Recognition of a SnoaL-like protein by a helical minibinder

A surface that mixes hydrophobic side chains, charged groups and exposed backbone asks several things of a partner at once: it must cover the nonpolar atoms while replacing the water it strips from the polar ones. The site considered here, on a bacterial SnoaL-like domain-containing protein, is such a surface. A glycine-rich loop bearing a tryptophan lies beside the end of a helix and a patch of strand residues.

The target sequence is: MTADRQELLRSLYAAFNARDIDTVVAAMSPDVDWPNGWQGGRVVGHEAVRRNWERQWAEIRPTVRPTAFSEREDGSLEVTVHQVVRDPSGALLDRTDVRHVYAFDGDLVGRMDVET

The starting binder, 66 residues long, is: EALTEEEQKDVDRFLELVRKLRETGSLTPEEKEFAKRVAEAIMKRKDPDTSIYLYILAKAFLESQQ

Structure prediction before any mutation:
Amino acid sequence: MTADRQELLRSLYAAFNARDIDTVVAAMSPDVDWPNGWQGGRVVGHEAVRRNWERQWAEIRPTVRPTAFSEREDGSLEVTVHQVVRDPSGALLDRTDVRHVYAFDGDLVGRMDVET
Amino acid sequence: EALTEEEQKDVDRFLELVRKLRETGSLTPEEKEFAKRVAEAIMKRKDPDTSIYLYILAKAFLESQQ
Repeated sequence: MTADRQELLRSLYAAFNARDIDTVVAAMSPDVDWPNGWQGGRVVGHEAVRRNWERQWAEIRPTVRPTAFSEREDGSLEVTVHQVVRDPSGALLDRTDVRHVYAFDGDLVGRMDVET
Repeated sequence: EALTEEEQKDVDRFLELVRKLRETGSLTPEEKEFAKRVAEAIMKRKDPDTSIYLYILAKAFLESQQ
């Protein structure tokens, strides 16, 4: 149900901010299709997502807070996210709102897209 | 849109230079010019939504060089 999915996503954002990759990828389908927000394109699968985030965090550290949820007509879940990006020393690089759009494969996240 | 192989090589070097600047506090004039050129190319990509963090880093680098 949409409310269960909202609660799941809230927990995943908290896990991401804690850098608990294992918890986050456990909620994704084995063939999850995720954006490579670092260098463009997409990554597919748990290992690719994990490696992409680890490479990314060597250079930039985003923190993400969901502020609104909306269901699209196609059943995807749209999340407004307040994003703060710092470098590894803690210096602020950017602060903005972005939109995350999730498509589910059963109870698991199957795809996410970033819209700005 | 994913980076091409050639673009990826330039971006990898750019990232090395950003790390060097953060760690040592300085770049040579040649290093600054290369990093600036790559950062400017990143800022001109037509699909920034698919490389948002690279865009953010490039923008921050250029601002630091003002």

All structures and changes in binding described here come from computation, not experiment.

At the outset, the binder's third helix lays Tyr53, Leu54, Ile56, Leu57 and Ala60 across a target surface that includes Trp38, Ile60, Val85 and Leu93. The start of this helix and the loop before it form backbone hydrogen bonds with target Gly37, Trp38 and Gly40, while the first helix reaches target Trp38, Gln39, Glu59 and Pro88. Each candidate is made from, and compared with, the best design so far, called the reference.

The first candidate carries I52P, and predicted affinity is essentially unchanged. At the start of the third helix, binder Ile52 forms a backbone hydrogen bond with target Gly37, whereas proline, which has no amide hydrogen, only grazes that residue. Proline often suits the first turn of a helix, which may offset the loss. The starting design remains the reference.

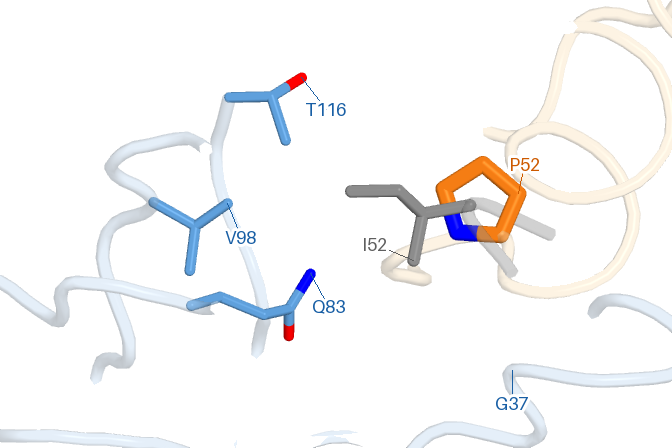
I52P near target Gly37, Gln83, Val98 and Thr116, with the old side chain in gray, the new one in orange and target residues in blue. These views use one predicted model apiece and draw its polar contacts as dashes; the text follows the consensus of the predictions, so the two can differ.

With E1G, the modelled interface improves. The binder's terminal glutamate brushes target Gln39, Gly40 and Gly41, and glycine brushes only Gln39. Binder Asp49 also loses its contacts with target Thr116, and binder Ile52 its backbone bond to Gly37. These losses do not explain the gain, but E1G is carried forward.

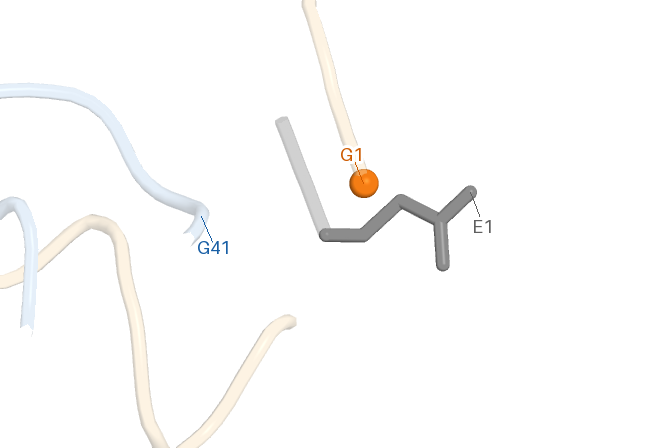
E1G beside target Gly41.

L3Q is predicted to be harmless but brings no advantage. Near the binder's amino terminus, Leu3 rests against target Gln39, and glutamine hydrogen-bonds to it instead. The two ways of meeting this polar residue appear about equivalent, and the reference stands.

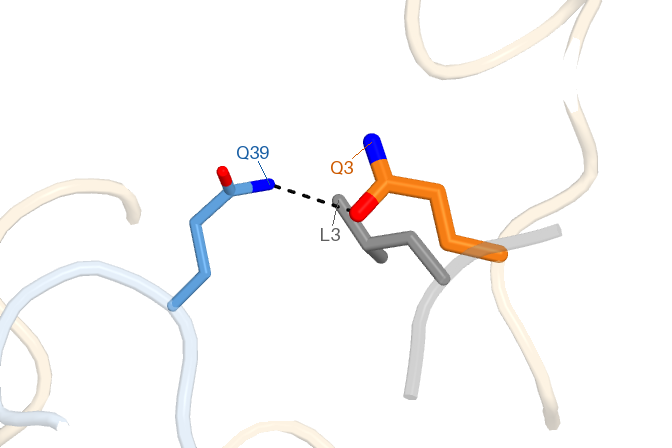
L3Q beside target Gln39.

The next candidate, L57F, lowers predicted affinity. In the third helix, binder Leu57 lies against target Trp38; the larger phenylalanine also reaches target Ile60 and Leu93, and binder Ile52 regains its bond to Gly37. The added contacts do not account for the decline, though the ring may fit awkwardly among its present neighbours. The candidate is set aside.

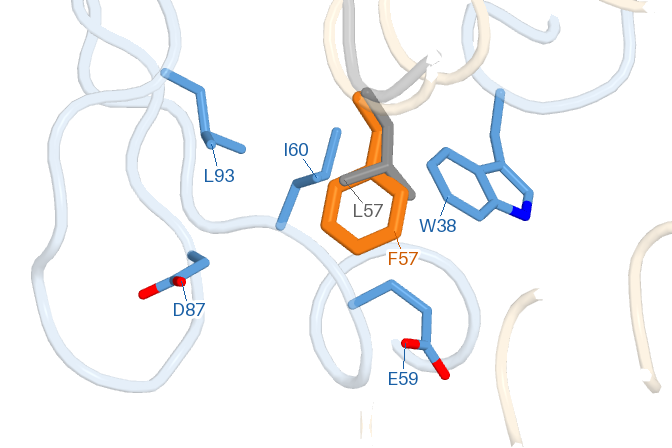
L57F among target Trp38, Glu59, Ile60 and Leu93.

When T50V/S51G/L57F are introduced together, the modelled interface deteriorates sharply. In the binder loop, Thr50 rests on target Gly40 and Gly41, but valine scarcely reaches Gly40, while Gly51 skims the target from Asn36 to Gly40. Binder Phe57 meets target Trp38, Glu59, Ile60 and Leu93, and binder Arg22 leaves target Pro88. A less secure seating of the loop may contribute, but the individual effects cannot be separated. The reference is unchanged.

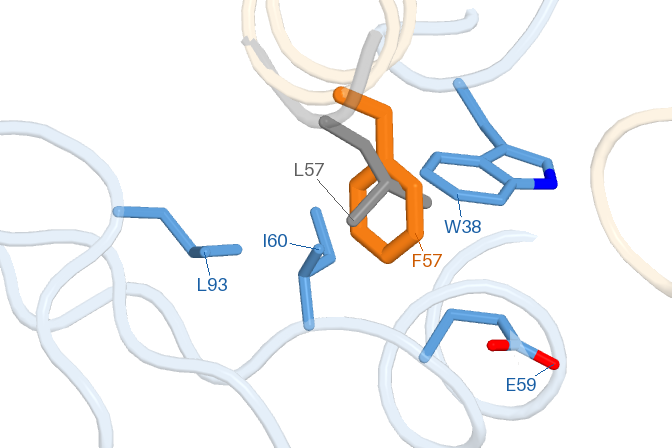
The L57F component, with target Trp38, Glu59, Ile60 and Leu93.

L15K/R19N/L54S is predicted to diminish binding greatly. In the first helix, Lys15 keeps leucine's contacts with target Trp38 and Glu59, but Asn19 offers Glu59 a hydrogen bond in place of a salt bridge. In the third helix, Ser54 hydrogen-bonds to the Trp38 backbone but lacks leucine's packing against Trp38 and Gln39. Less nonpolar cover for the tryptophan and the loss of a charge pair are both plausible causes. None of these mutations is kept.

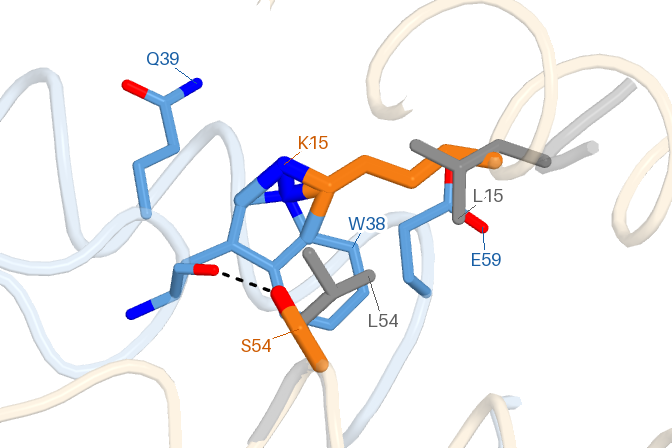
L15K and L54S around target Trp38, Gln39 and Glu59.

With L15V/S51G/L57F, the modelled interaction gets stronger. Binder Val15 retains contact with target Trp38 and Glu59, Gly51 lies lightly along the target loop, and Phe57 covers target Trp38, Glu59 and Ile60. Elsewhere, binder Arg22 gains a salt bridge to Glu59, Ile56 reaches target Ile60, and Ile52 recovers its bond to Gly37. Since L57F alone is unfavorable, context evidently matters; perhaps the smaller valine lets the ring settle beside the tryptophan. All three mutations enter the reference.

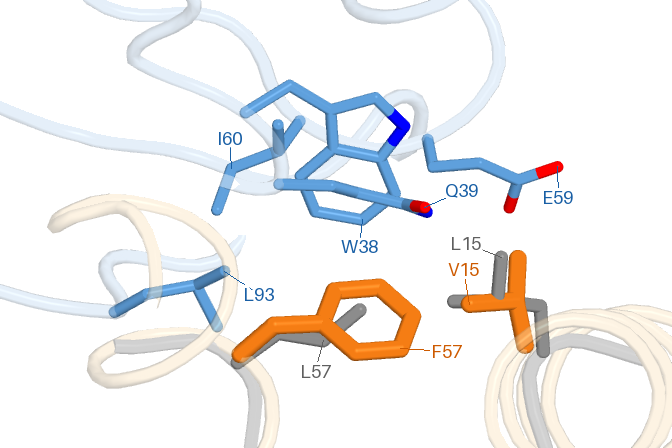
L57F and L15V with target Trp38, Glu59, Ile60 and Leu93.

I52P is tried again in this new setting, and predicted affinity falls. Proline sits against target Gly37 but gives up the backbone hydrogen bond, and binder Ile56 loses contact with target Ile60. The same mutation was neutral earlier, so its cost seems to depend on the surrounding fit. The reference keeps Ile52.

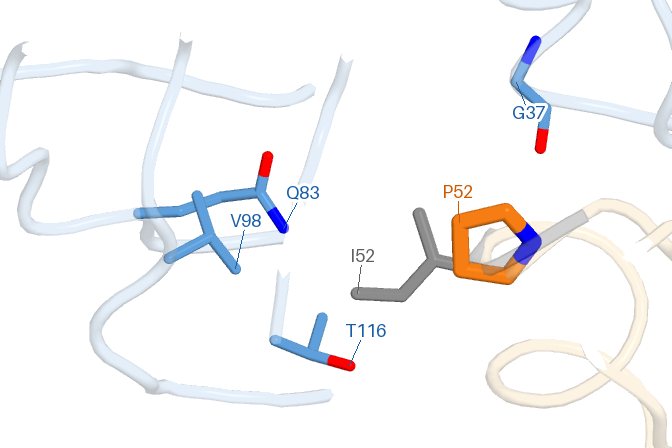
I52P with target Gly37, Gln83, Val98 and Thr116.

Y55R is predicted to be harmful. Neither side chain at this third-helix position makes lasting contact with the target, so the effect is presumably indirect. Binder Asp12 gains a salt bridge to the target's own Arg55, and binder Leu3 and Gln8 settle against target Gln39. However, binder Leu54 loses its backbone bond to Trp38 and Ile56 parts from target Ile60, suggesting a shift at the third helix's expense. Tyrosine stays.

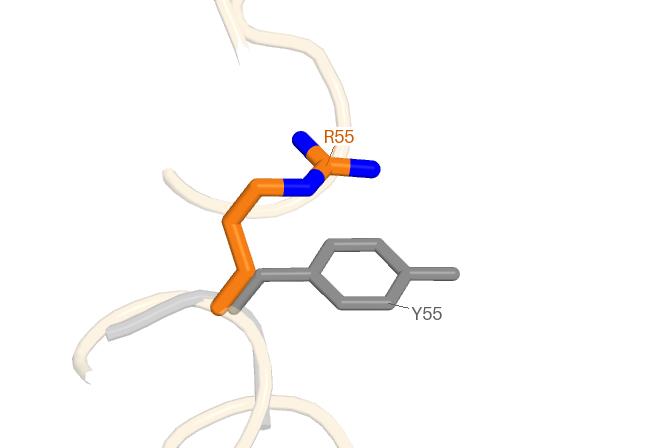
Binder mutation Y55R, with no target residue near enough to be drawn.

Under Q8L, the modelled interaction gets weaker. Gln8, in the binder's first helix, hydrogen-bonds to target Gln39, whereas leucine can only lean against it. Binder Arg22 also loses target Glu59 and Pro88, and binder Ile56 loses target Ile60. The cost may lie in these wider changes as much as in the missing hydrogen bond, and the mutation is dropped.

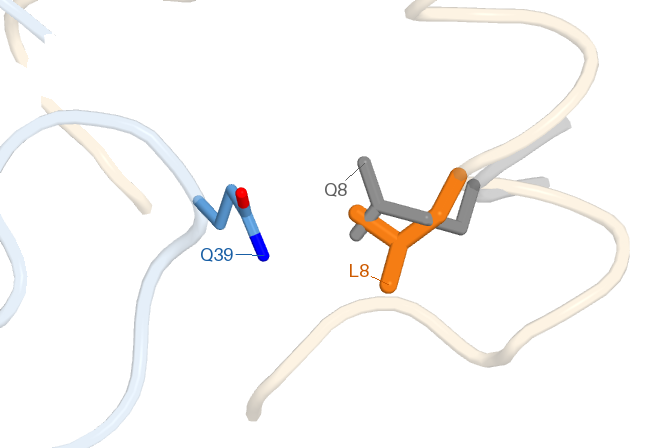
Q8L beside target Gln39.

Q8K/D12E/V15L, all in the first helix, brings a steep fall in predicted affinity. Lys8 touches target Gln39 without the former hydrogen bond, Glu12 forms a salt bridge with target Arg55, and Leu15 meets Trp38 and Glu59 as valine does. Binder Ile56 again loses target Ile60. Renewed crowding near binder Phe57 is one possible cause; in any case, the added charge pair does not rescue the candidate, which is discarded.

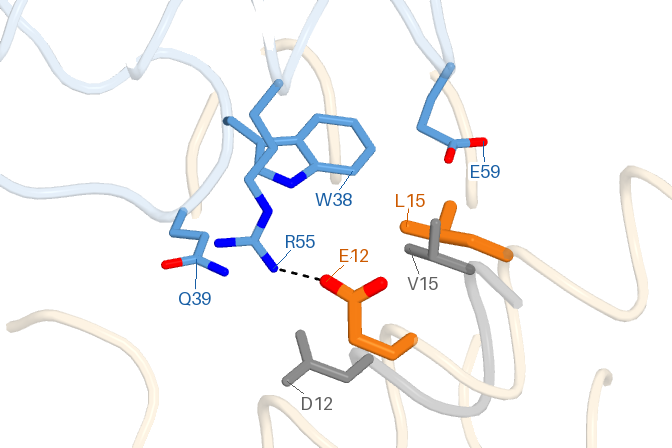
V15L and D12E with target Trp38, Gln39, Arg55 and Glu59.

The combination D49A/G51T/L54V is predicted to diminish binding. Binder loop positions 49 and 51 make only glancing contacts before and after. Val54 still touches target Trp38 but loses leucine's backbone bond to it and the packing against Gln39. Although binder Leu3 gains a hold on Gln39, Tyr53 no longer rests on target Gln83 and Val85, and Arg22 loses its salt bridge. Branching close to the backbone at 51 and 54 may disturb the seating of the helix. The reference stands.

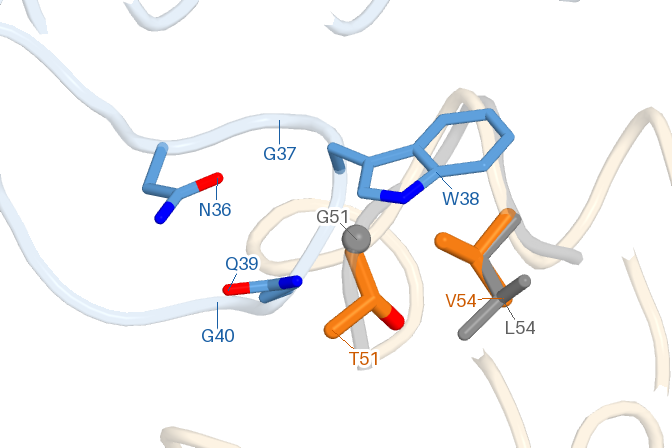
G51T and L54V along target residues Asn36 to Gly40.

With R19K/T50S/F57R, the modelled interface deteriorates. Lys19 keeps a positive charge but does not hold target Glu59, and binder Arg22 loses its bridge there too. Ser50 lacks threonine's backbone bond to target Gly40. Binder Arg57 lies against target Trp38 and Leu93, abandoning the ring's contacts with Glu59 and Ile60. Any of these losses could matter, and none of the mutations is retained.

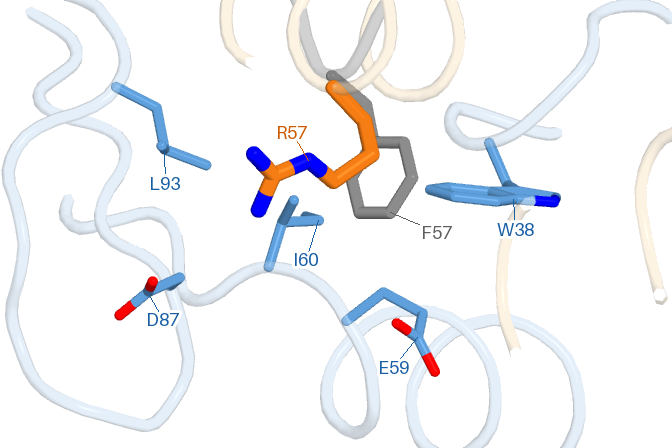
F57R among target Trp38, Glu59, Ile60, Asp87 and Leu93.

V15H/R19Y/A60Y is predicted to be severely harmful. In the reference, binder Val15 touches target Trp38 and Glu59, Arg19 pairs with Glu59, and Ala60 fits against target Leu93. The candidate cannot be placed reliably on the target, so its contacts are unknown. Rings in place of two small side chains, together with the lost charge, may be more than the interface can accommodate. It is not pursued.

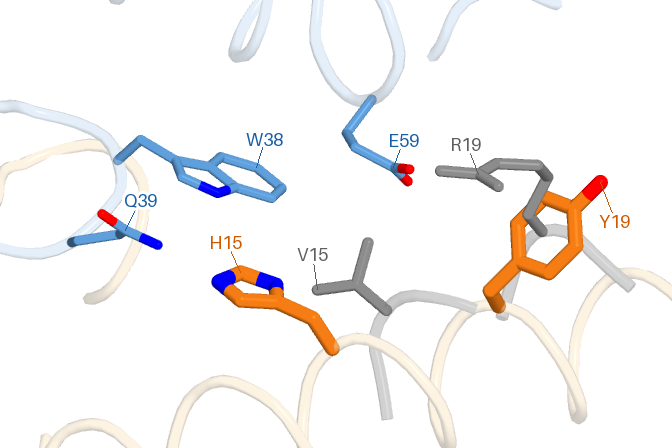
V15H and R19Y with target Trp38, Gln39 and Glu59.

For K32R/T50V/I52P, predicted affinity rises. Position 32, in the binder's second helix, has no persistent target contact with either side chain. Val50 and Pro52 give up backbone bonds to target Gly40 and Gly37, respectively, with proline resting against Gly37 instead. Binder Gln8 and Leu54 also lose their hydrogen bonds, and Ile56 its contact with target Ile60. In exchange, binder Asp47 bonds to the backbone of target Gly41, and Gly51 forms a backbone bond with Trp38.

The loop thus appears to find a different way of pairing with the target. I52P alone is unfavorable in the same reference, so its companions matter, although their shares cannot be assigned. This candidate becomes the reference.

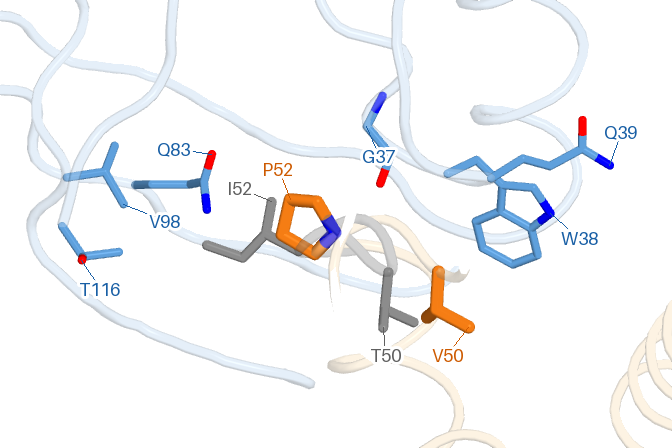
I52P and T50V near target Gly37, Trp38, Gln39 and Gln83.

P48I makes the modelled interaction much weaker. Binder Pro48 only skims target Gln39, Gly40 and Gly41, and isoleucine keeps no regular contact at all. Neighbouring Asp47 loses its bond to Gly41, although binder Leu54 regains its bond to Trp38. Proline's restricted backbone probably helps hold the loop in shape, and it is retained.

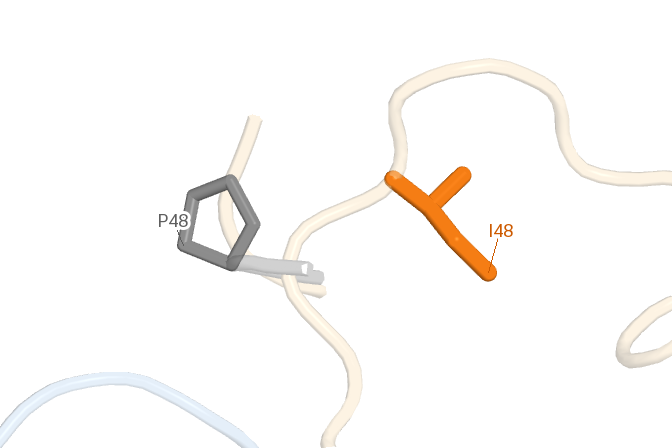
P48I, with the old binder overlaid on the new pose and no target residue near enough to be drawn.

With V50S/L54F/I56K, predicted affinity falls substantially. Ser50 loses valine's light contact with the target loop. Phe54 covers target Trp38 and Gln39 and forms a backbone bond with Trp38, but binder Gly51 loses its own, and Pro52 slides from target Gly37 to Gln39 and Gly40. Binder Lys56 gains a salt bridge to target Asp94 while surrendering isoleucine's contacts with Val85 and Leu93. The displaced loop and lost nonpolar packing plausibly outweigh the gains, and the candidate is rejected.

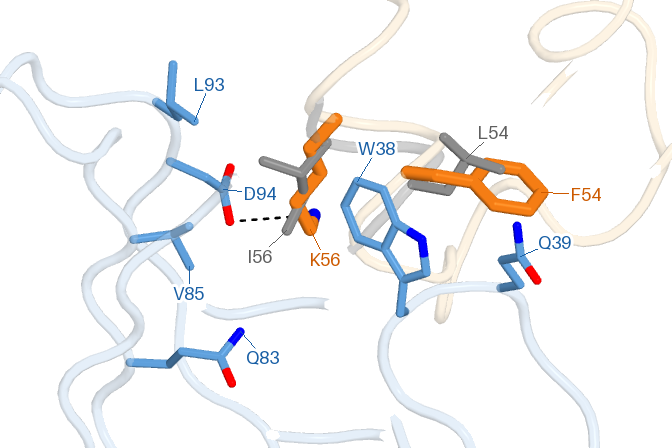
I56K and L54F with target Trp38, Gln39, Val85, Leu93 and Asp94.

The best design overall therefore carries E1G/L15V/K32R/T50V/S51G/I52P/L57F. Its interface is modelled with confidence, and it is predicted to bind far better than the starting design.

Its sequence is: GALTEEEQKDVDRFVELVRKLRETGSLTPEEREFAKRVAEAIMKRKDPDVGPYLYIFAKAFLESQQ

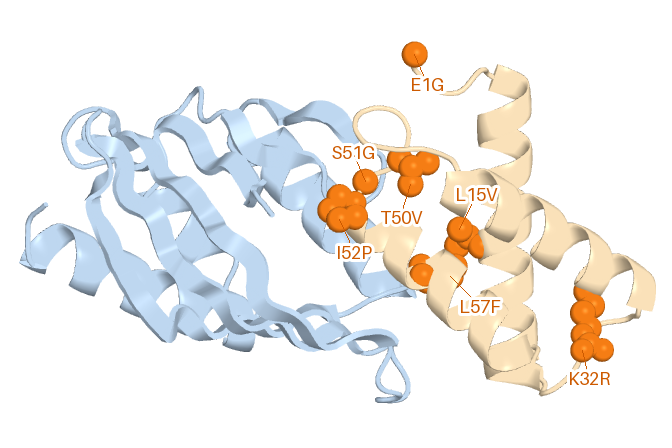
The final complex, with the target in pale blue, the binder in pale orange and side chains that differ from the start as orange spheres.

The predictions favor a binder that surrounds target Trp38 with well-matched hydrophobic side chains, here Val15, Leu54 and Phe57, with the phenylalanine succeeding only in company with Val15 and Gly51. Binder Ile56 and the small Ala60 extend this cover over target Val85 and Leu93. Binder Tyr53, never varied, reaches target Gly37, Trp38, Gln56, Ile60, Pro62 and Val85 and hydrogen-bonds to Gln83. Alongside this core, arginines at binder positions 19 and 22 pair with target Glu59.

Against the target's glycine-rich loop, the models favor a complementary backbone shape: binder Asp47 and Gly51 supply hydrogen bonds, while Pro48 and Pro52 probably set the geometry. They disfavor isoleucine in place of Pro48, as well as combinations that put polar or charged residues into the hydrophobic core, remove Arg19, or enlarge binder positions 15 and 60. An added salt bridge or a wider spread of contacts does not by itself raise predicted affinity at this site, where each side chain is best judged together with its neighbours.